Side-chain replacements in a minibinder against a Campylobacter lytic transglycosylase

The target is the catalytic region of a Campylobacter lytic transglycosylase, from a family of enzymes that cleave peptidoglycan. The site considered here runs along its C-terminal helical segment and extends onto neighbouring helices and loops.

Target sequence: MKYAHKVLIALFFISNAYCSETFFEKYGKKYDVPPQILWAIAKQESNFNPKAINRNKNGSIDIGLMQVNSIHLDSLSKFGIQTKHLFDPEVSIDVGARILSKCFKKHGLNYKGLNCYNGRIDNNTYYKKVIVHIKKRLAKTIKLVKN

The starting design is a minibinder of 73 residues: MDEEEEEEEMRELRKELESLAPFLKPYLKGQRKAMKKSGGKDDEEDREEMKELSEMLEEGEKALRRLRRMERR

The two are predicted to dock like this:
């Protein structure tokens, strides 16, 4: 009988996803951005790994669950946010949502706004990668209703 | 599955659809405007992807109407 083993594995994944999901809702509301886009960015950027860190060719680093670029640290220091804090999922989502909100205000709710989160506006397929995650999520929901 | 579990599942599905539609509609409108201003090889691929996403949104809205009718019965 392996049901107890499957239950333990499922509870582990549900717990991690649930914690991040509530932060997406909280900070999506705070910054007036869709929680599902924050989710899709976290999925794309780190696959929900709050310890993710990546070094860029220009010497900057991408930090945490939302892969916040270190170029933002100067402006974030005014709020007491340093590199170490960006490994906290809640802080990463708070900051990521703020960045996305500014991107949407500047470029609109379109491919340019999504690409802005990644940096380069044109000649950039980043928005497609984010939208793929949204399409998969929507397709699952539709399938469940039909069944 | 008992009636309470089914109702909870239906509520969660409804919430999911209702939260995505407010983003997807203005996103699709903005994409159409942006694609009209640009040219190149990617136009056909991008148009097909937007058509697919638009059809998925329509299916989601139909599913939402079905869920709302089921809740009233």
């Amino acid at each position: 009988m392996k049901y107890a083993h499957k239950v333990l594995i499922a509870l582990f994944f549900i717990s991690n996803a649930y914690c991040s999901e509530t932060f997406f809702e909280k900070y999506g509301k705070k910054y007036d951005v869709p929680p599902q886009i924050l989710w899709a960015i976290a999925k794309q950027e780190s696959n929900f790994n709050p310890k993710a860190i990546n070094r860029n060719k220009n010497g900057s680093i991408d930090i945490g669950l939302m892969q916040v670029n270190s170029i933002h640290l100067d402006s974030l220091s005014k709020f007491g946010i340093q590199t170490k804090h960006l490994f906290d999922p809640e802080v990463s989502i708070d900051v990521g949502a703020r960045i996305l909100s500014k991107c949407f205000k500047k470029h609109g709710l379109n491919y340019k706004g999504l690409n802005c989160y990644n940096g380069r506006i044109d000649n950039n397929t980043y928005y497609k990668k984010v939208i793929v995650h949204i399409k998969k999520r929507l397709a699952k929901t539709i399938k469940l209703v039909k069944n | 599955m008992d009636e309470e579990e089914e109702e909870e599942e239906m509520r969660e599905l409804r919430k999911e659809l209702e939260s995505l539609a407010p983003f997807l509609k203005p996103y699709l409108k903005g994409q159409r405007k942006a694609m009209k201003k640009s040219g190149g090889k990617d136009d056909e691929e991008d148009r097909e992807e937007m058509k697919e996403l638009s059809e998925m949104l329509e299916e989601g809205e139909k599913a939402l109407r079905r869920l709302r009718r089921m809740e009233r019965r």

All structures and binding effects described here are model predictions, and experiments might show something different.

Two binder helices cover the site. The first reaches from the target's T141 and V145, past I37, to L109 and Y111, while the second follows the target from K128 to K146. Each step modifies the baseline, meaning the best design so far, and its replacements are kept only if they improve on it.

The first step, E52R, replaces a glutamate on the binder's second helix that forms a salt bridge with target K135. Its predicted effect on binding is neutral. The arginine finds no lasting partner, which suggests that this salt bridge is dispensable in the starting design.

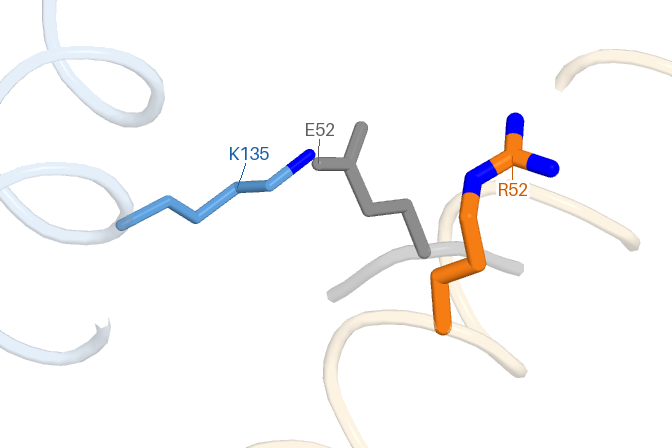
E52R beside target K135, with the old side chain in gray, the new one in orange and the target in blue. In every panel, a dashed line is a polar contact in that particular model; the text follows the consensus of the predictions, so the two can differ.

In E16V+F23H+E59R, the outgoing glutamates pair with target R137 and K146, respectively, and the first-helix phenylalanine rests on target P34, I37 and L109. The variant is predicted to engage the target less strongly than the baseline does. Both salt bridges disappear, and the histidine lies against target P34 and P35 instead. Lost charge pairing and poorer hydrophobic contact may both contribute.

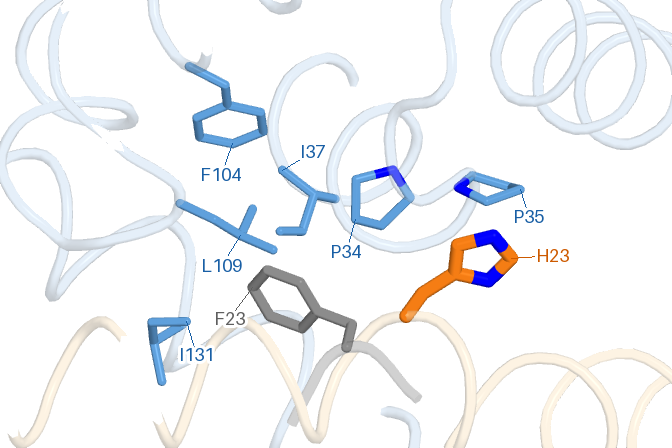
F23H with target P34, P35, I37 and L109.

Y27W replaces a first-helix tyrosine that sits among target L109, N110, L114 and I131. The variant's affinity is estimated to be far higher than that of the baseline. Tryptophan keeps these neighbours and also reaches target I37, so its larger ring probably fills this mostly hydrophobic patch more completely. Elsewhere, binder E16 gains a hydrogen bond to target T141, and binder S19 a backbone hydrogen bond to target Q36. This variant becomes the baseline.

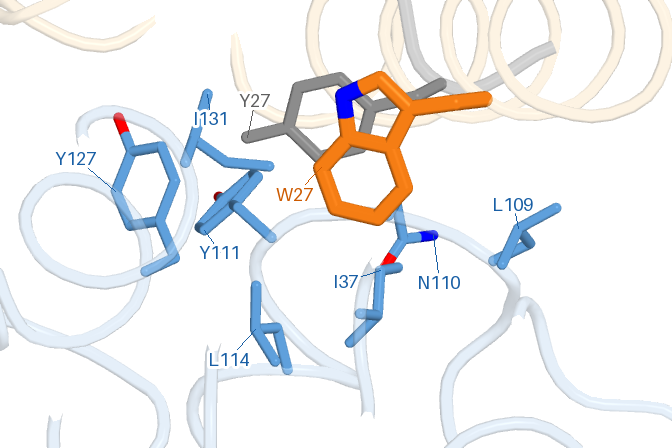
Y27W among target I37, L109, N110, L114 and I131.

The next step is F23W+P26W+L67I. The phenylalanine now contacts target P34, Q36, I37 and I134, the proline grazes target L109, and the second-helix leucine meets target V145. The modelled complex is less tight than the baseline. Both new tryptophans reach target L109 and the isoleucine retains V145, but binder W27 loses target I37. The added bulk may disturb the fit of that neighbouring ring.

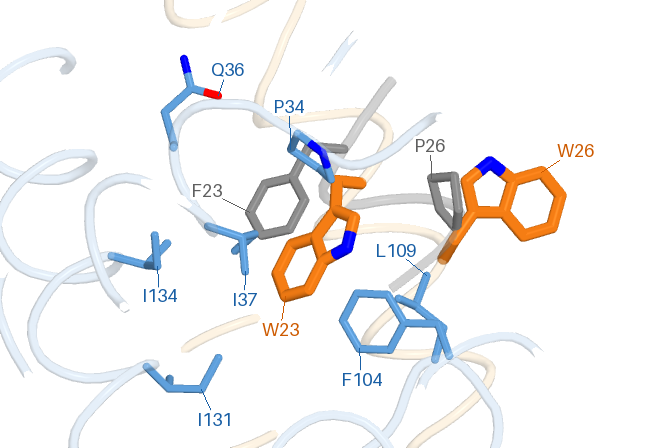
F23W and P26W with target P34, I37, L109 and I131.

M50I alters a second-helix methionine with no persistent target contact. The computed effect on binding is neutral, and the baseline stands. Isoleucine likewise stays clear of the target, which probably explains the tolerance.

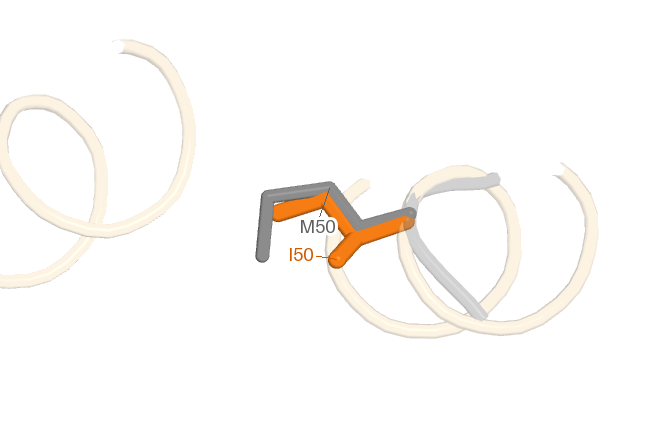
M50I, with no target residue near enough to be drawn.

E9K+F23V+E49V replaces an unengaged first-helix glutamate, the phenylalanine beside target I37, and a second-helix glutamate paired with target K135. The variant is expected to engage the target far less strongly than the baseline does. Of the phenylalanine's partners, binder V23 keeps only P34. The new lysine meets target L144, while binder V49 trades the salt bridge for contact with target I131. These additions apparently cannot offset the missing ring and charge pair, whose separate costs are unknown.

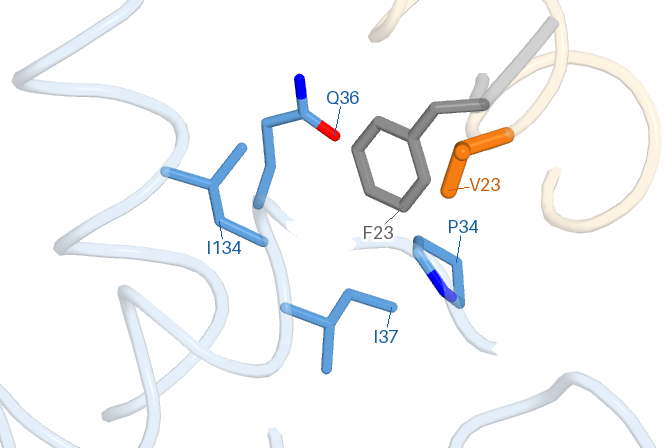
F23V with target P34, Q36, I37 and I134.

In E5Y+D46E+E49W, the original residues respectively brush target K6, hydrogen-bond to target Y127 and pair with target K135. Estimated affinity falls far below that of the baseline. The tyrosine makes no steady contact, binder E46 adds a salt bridge to target K128, and binder W49 lies on target Y127, K128 and I131. However, position 49 loses its salt bridge and binder W27 loses target I37, so the new packing may come at the expense of the existing fit.

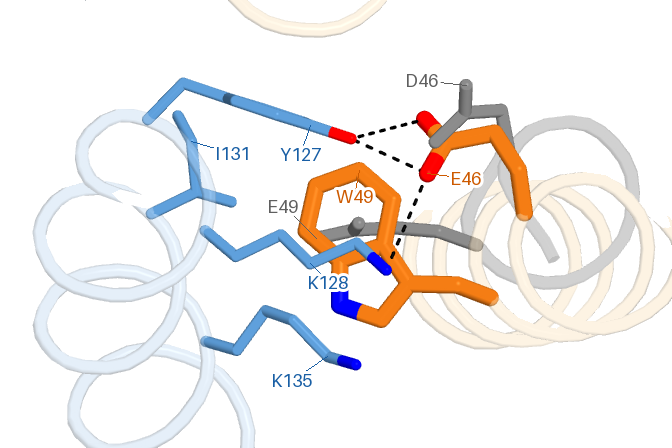
E49W and D46E with target Y127, K128, I131 and K135.

M56D replaces a second-helix methionine lying across target K135, L138 and A139. The complex is predicted to be less tight than the baseline. Aspartate retains only the L138 contact and forms no salt bridge. In this setting, the short, charged side chain seems to give up nonpolar packing without compensation.

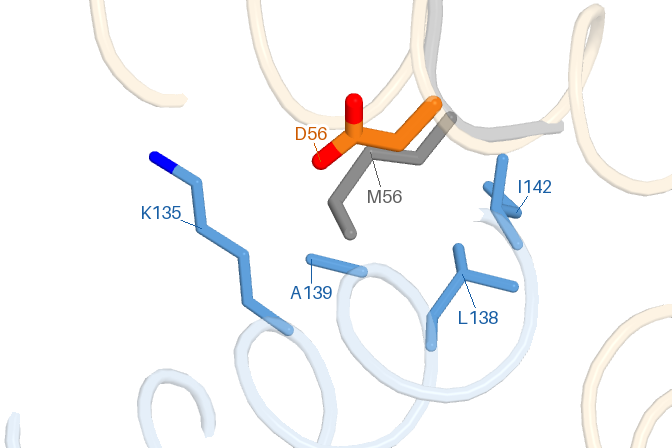
M56D with target K135, L138, A139 and I142.

Further along that helix, E59A shortens a glutamate that leans on target I142 and pairs with target K146. The prediction for binding is unfavorable. Alanine still touches I142 but cannot form the salt bridge, making the lost charge pair the likeliest cause.

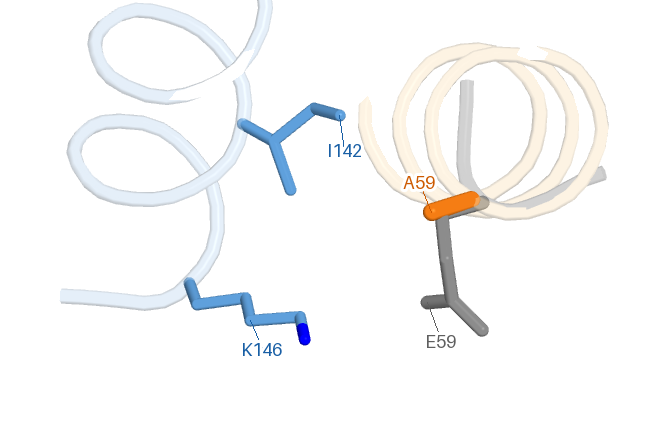
E59A beside target I142 and K146.

L20I exchanges a first-helix leucine, in contact with target L138, for its isomer. In the model, the variant engages the target about as strongly as the baseline does, and it is not kept. Isoleucine preserves the L138 contact, which may be enough here, although binder L13, E16 and L67 each lose some packing.

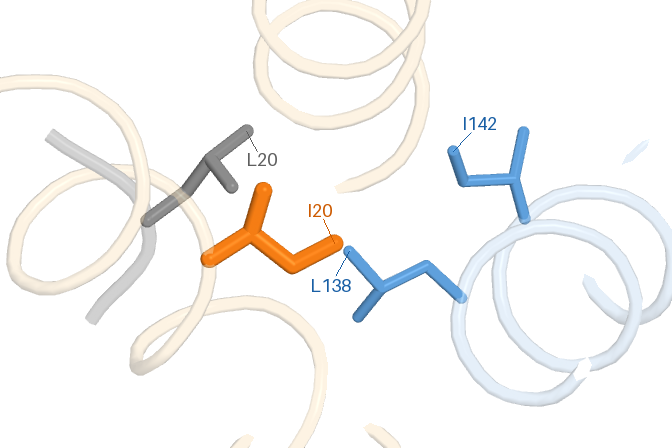
L20I beside target L138 and I142.

E9S+F23Y+M35F changes the unengaged first-helix glutamate, the phenylalanine against target I37 and I134, and a methionine on target Y111. Affinity is estimated to be far lower than that of the baseline. The tyrosine lies against target V33, P34 and P35, away from both isoleucines, and neither of the other new residues holds a contact. The added hydroxyl may suit the original hydrophobic position poorly, though the lost methionine contact could also matter.

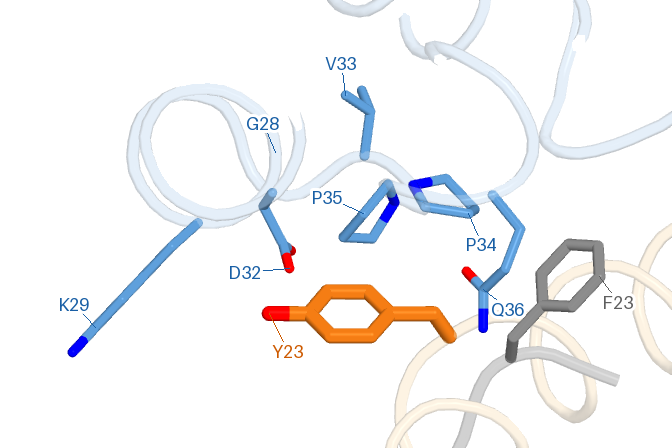
F23Y with target V33, P34, P35 and Q36.

G30N adds a side chain where the first helix just skims target L109 and N110. The computed complex is far less tight than the baseline. Asparagine also only skims these residues, while binder Q31 loses target N110 and binder E16 loses its hydrogen bond to target T141. The contacts do not readily explain so large an effect, but there may be little room between helix and loop.

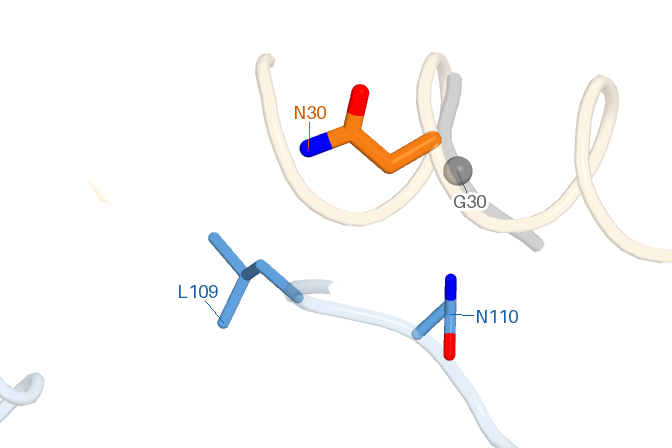
G30N opposite target L109 and N110.

In E16D+L24F+M56L, the glutamate bonds with target R137 and T141, the leucine lies at the edge of target L138, and the methionine covers target K135, L138 and A139. The predicted effect is unfavorable. Aspartate keeps the salt bridge, the new leucine keeps the methionine's partners, and phenylalanine reaches target I37, I131 and I134. Yet the binder shifts, and its L13 and L17 lose target L144 and T141, respectively. The displacement may cost more than the new ring provides.

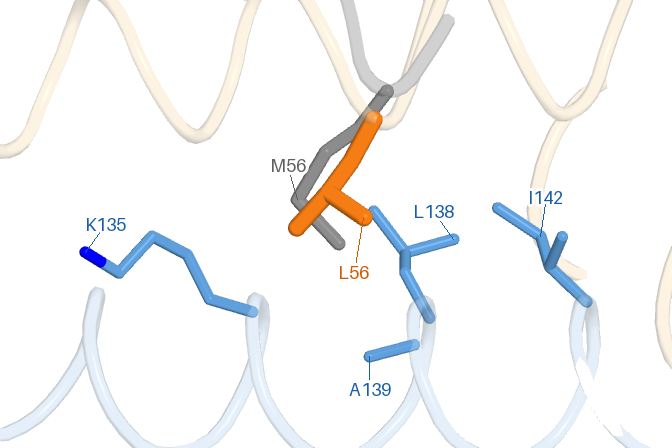
M56L with target K135, L138, A139 and I142.

K15Y+E16R+E52N replaces a first-helix lysine without a steady partner and the glutamates paired with target R137 and K135. The variant is predicted to engage the target less strongly than the baseline does. Tyrosine and asparagine form hydrogen bonds to target E25 and K135, respectively, but the new arginine sits close to target R137. Repulsion is a plausible cause, particularly as the salt bridge at binder position 52 appeared dispensable earlier.

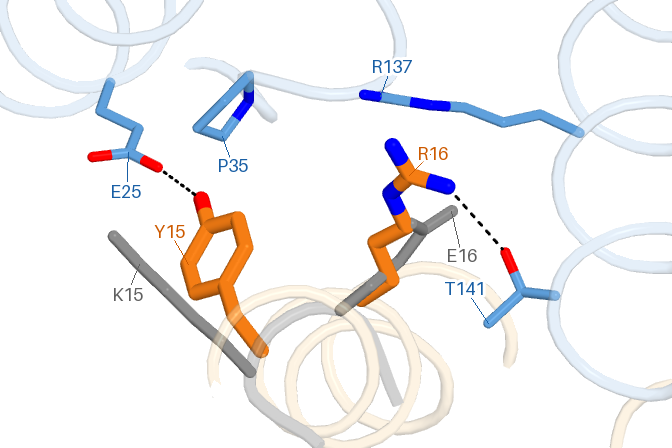
E16R and K15Y with target E25, P35, R137 and T141.

W27F replaces the tryptophan that spans target I37, L109, N110, L114 and I131. Estimated affinity is far below that of the baseline. Phenylalanine keeps the other partners but misses I37, as the original tyrosine did. Since both smaller rings fare much worse, with or without a hydroxyl, tryptophan's advantage probably lies in its size and reach.

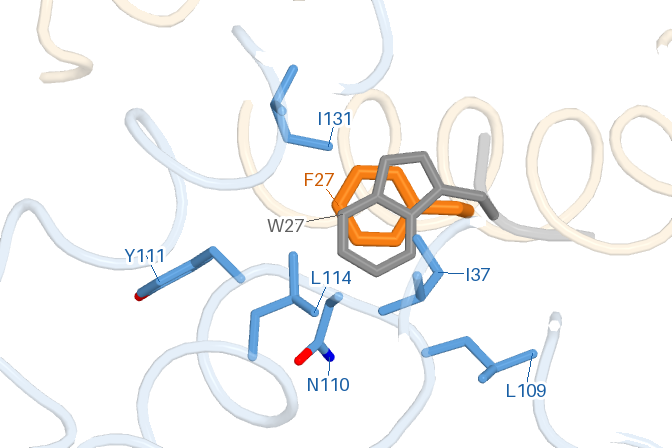
W27F among target I37, L109, N110, L114 and I131.

P26R+L28I+M56D changes the proline at the edge of target L109, a first-helix leucine with no lasting contact, and the methionine on target K135, L138 and A139. The complex is predicted to be tighter than the baseline, and all three replacements are carried forward. Arginine rests against target L109, isoleucine remains unengaged, and aspartate now forms a salt bridge with target K135. Binder W27 also gains target Y111, and binder E49 hydrogen-bonds to target Y127. Because M56D alone is unfavorable, the gain appears to depend on one or both of its companions. Removing a proline may relax the helix and let the binder settle differently, but no variant isolates this.

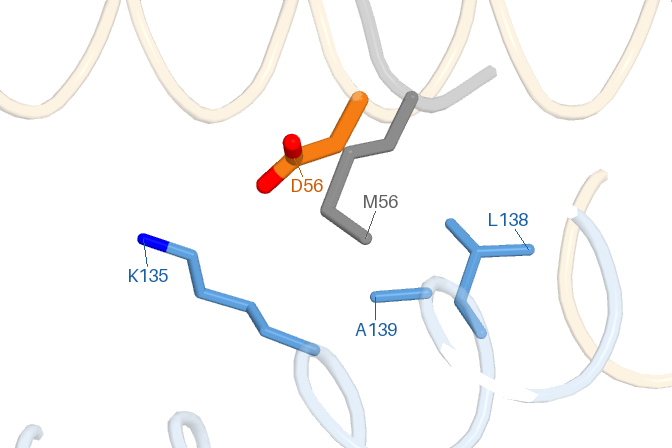
M56D with target K135, L138 and A139.

In E12A+L13I+D46F, the leucine contacts target T141, L144 and V145, whereas neither acidic residue has a steady partner in the new baseline. The computed effect is neutral, and the replacements are not kept. Isoleucine retains only target L144, and the alanine and phenylalanine remain unengaged. This end of the interface seems to tolerate some loss of packing.

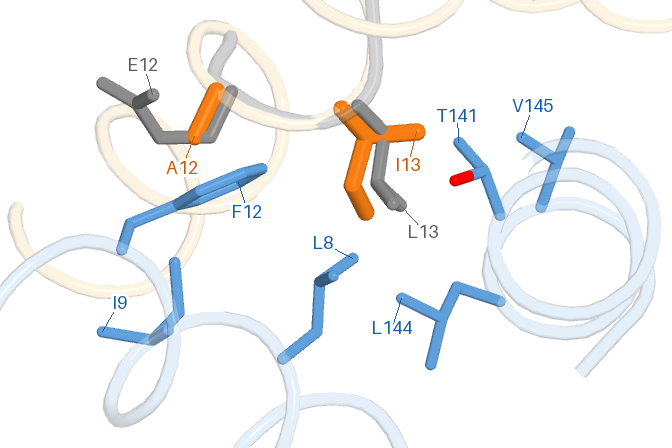
L13I and E12A with target residues including T141, L144 and V145.

The best design overall carries P26R+Y27W+L28I+M56D and is predicted to bind far better than the starting design, with a confidently modelled interface.

Final sequence: MDEEEEEEEMRELRKELESLAPFLKRWIKGQRKAMKKSGGKDDEEDREEMKELSEDLEEGEKALRRLRRMERR

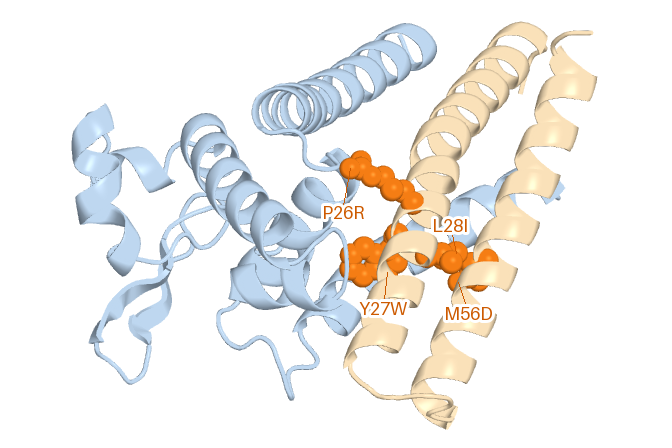
The final complex, with the target in pale blue, the binder in pale orange and side chains that differ from the start as orange spheres.

The predictions favor a binder anchored by aromatic side chains on its first helix. The clearest preference is for tryptophan at position 27, large enough to reach target I37 as well as L109, L114 and I131. Phenylalanine appears best at binder position 23, against target P34, I37 and I134, although its alternatives are examined only alongside other replacements. Glycine is preferred to asparagine at position 30, where the helix passes the target loop. Aliphatic residues at binder positions 13, 17, 20, 63 and 67 extend the interface over target L138, T141 and V145, with isoleucine tolerated at 13 and 20.

Around this core, the predictions favor acidic side chains facing the target's basic residues, notably binder E59 opposite K146 and, less directly supported, binder E16 opposite R137. Aspartate at position 56 pairs with target K135 only in the design that also carries P26R+L28I, so these replacements are best taken together. The changes to avoid are a smaller ring at position 27, a positive charge next to target R137, and added bulk that gains local contacts while unsettling the aromatic anchors or displacing the binder.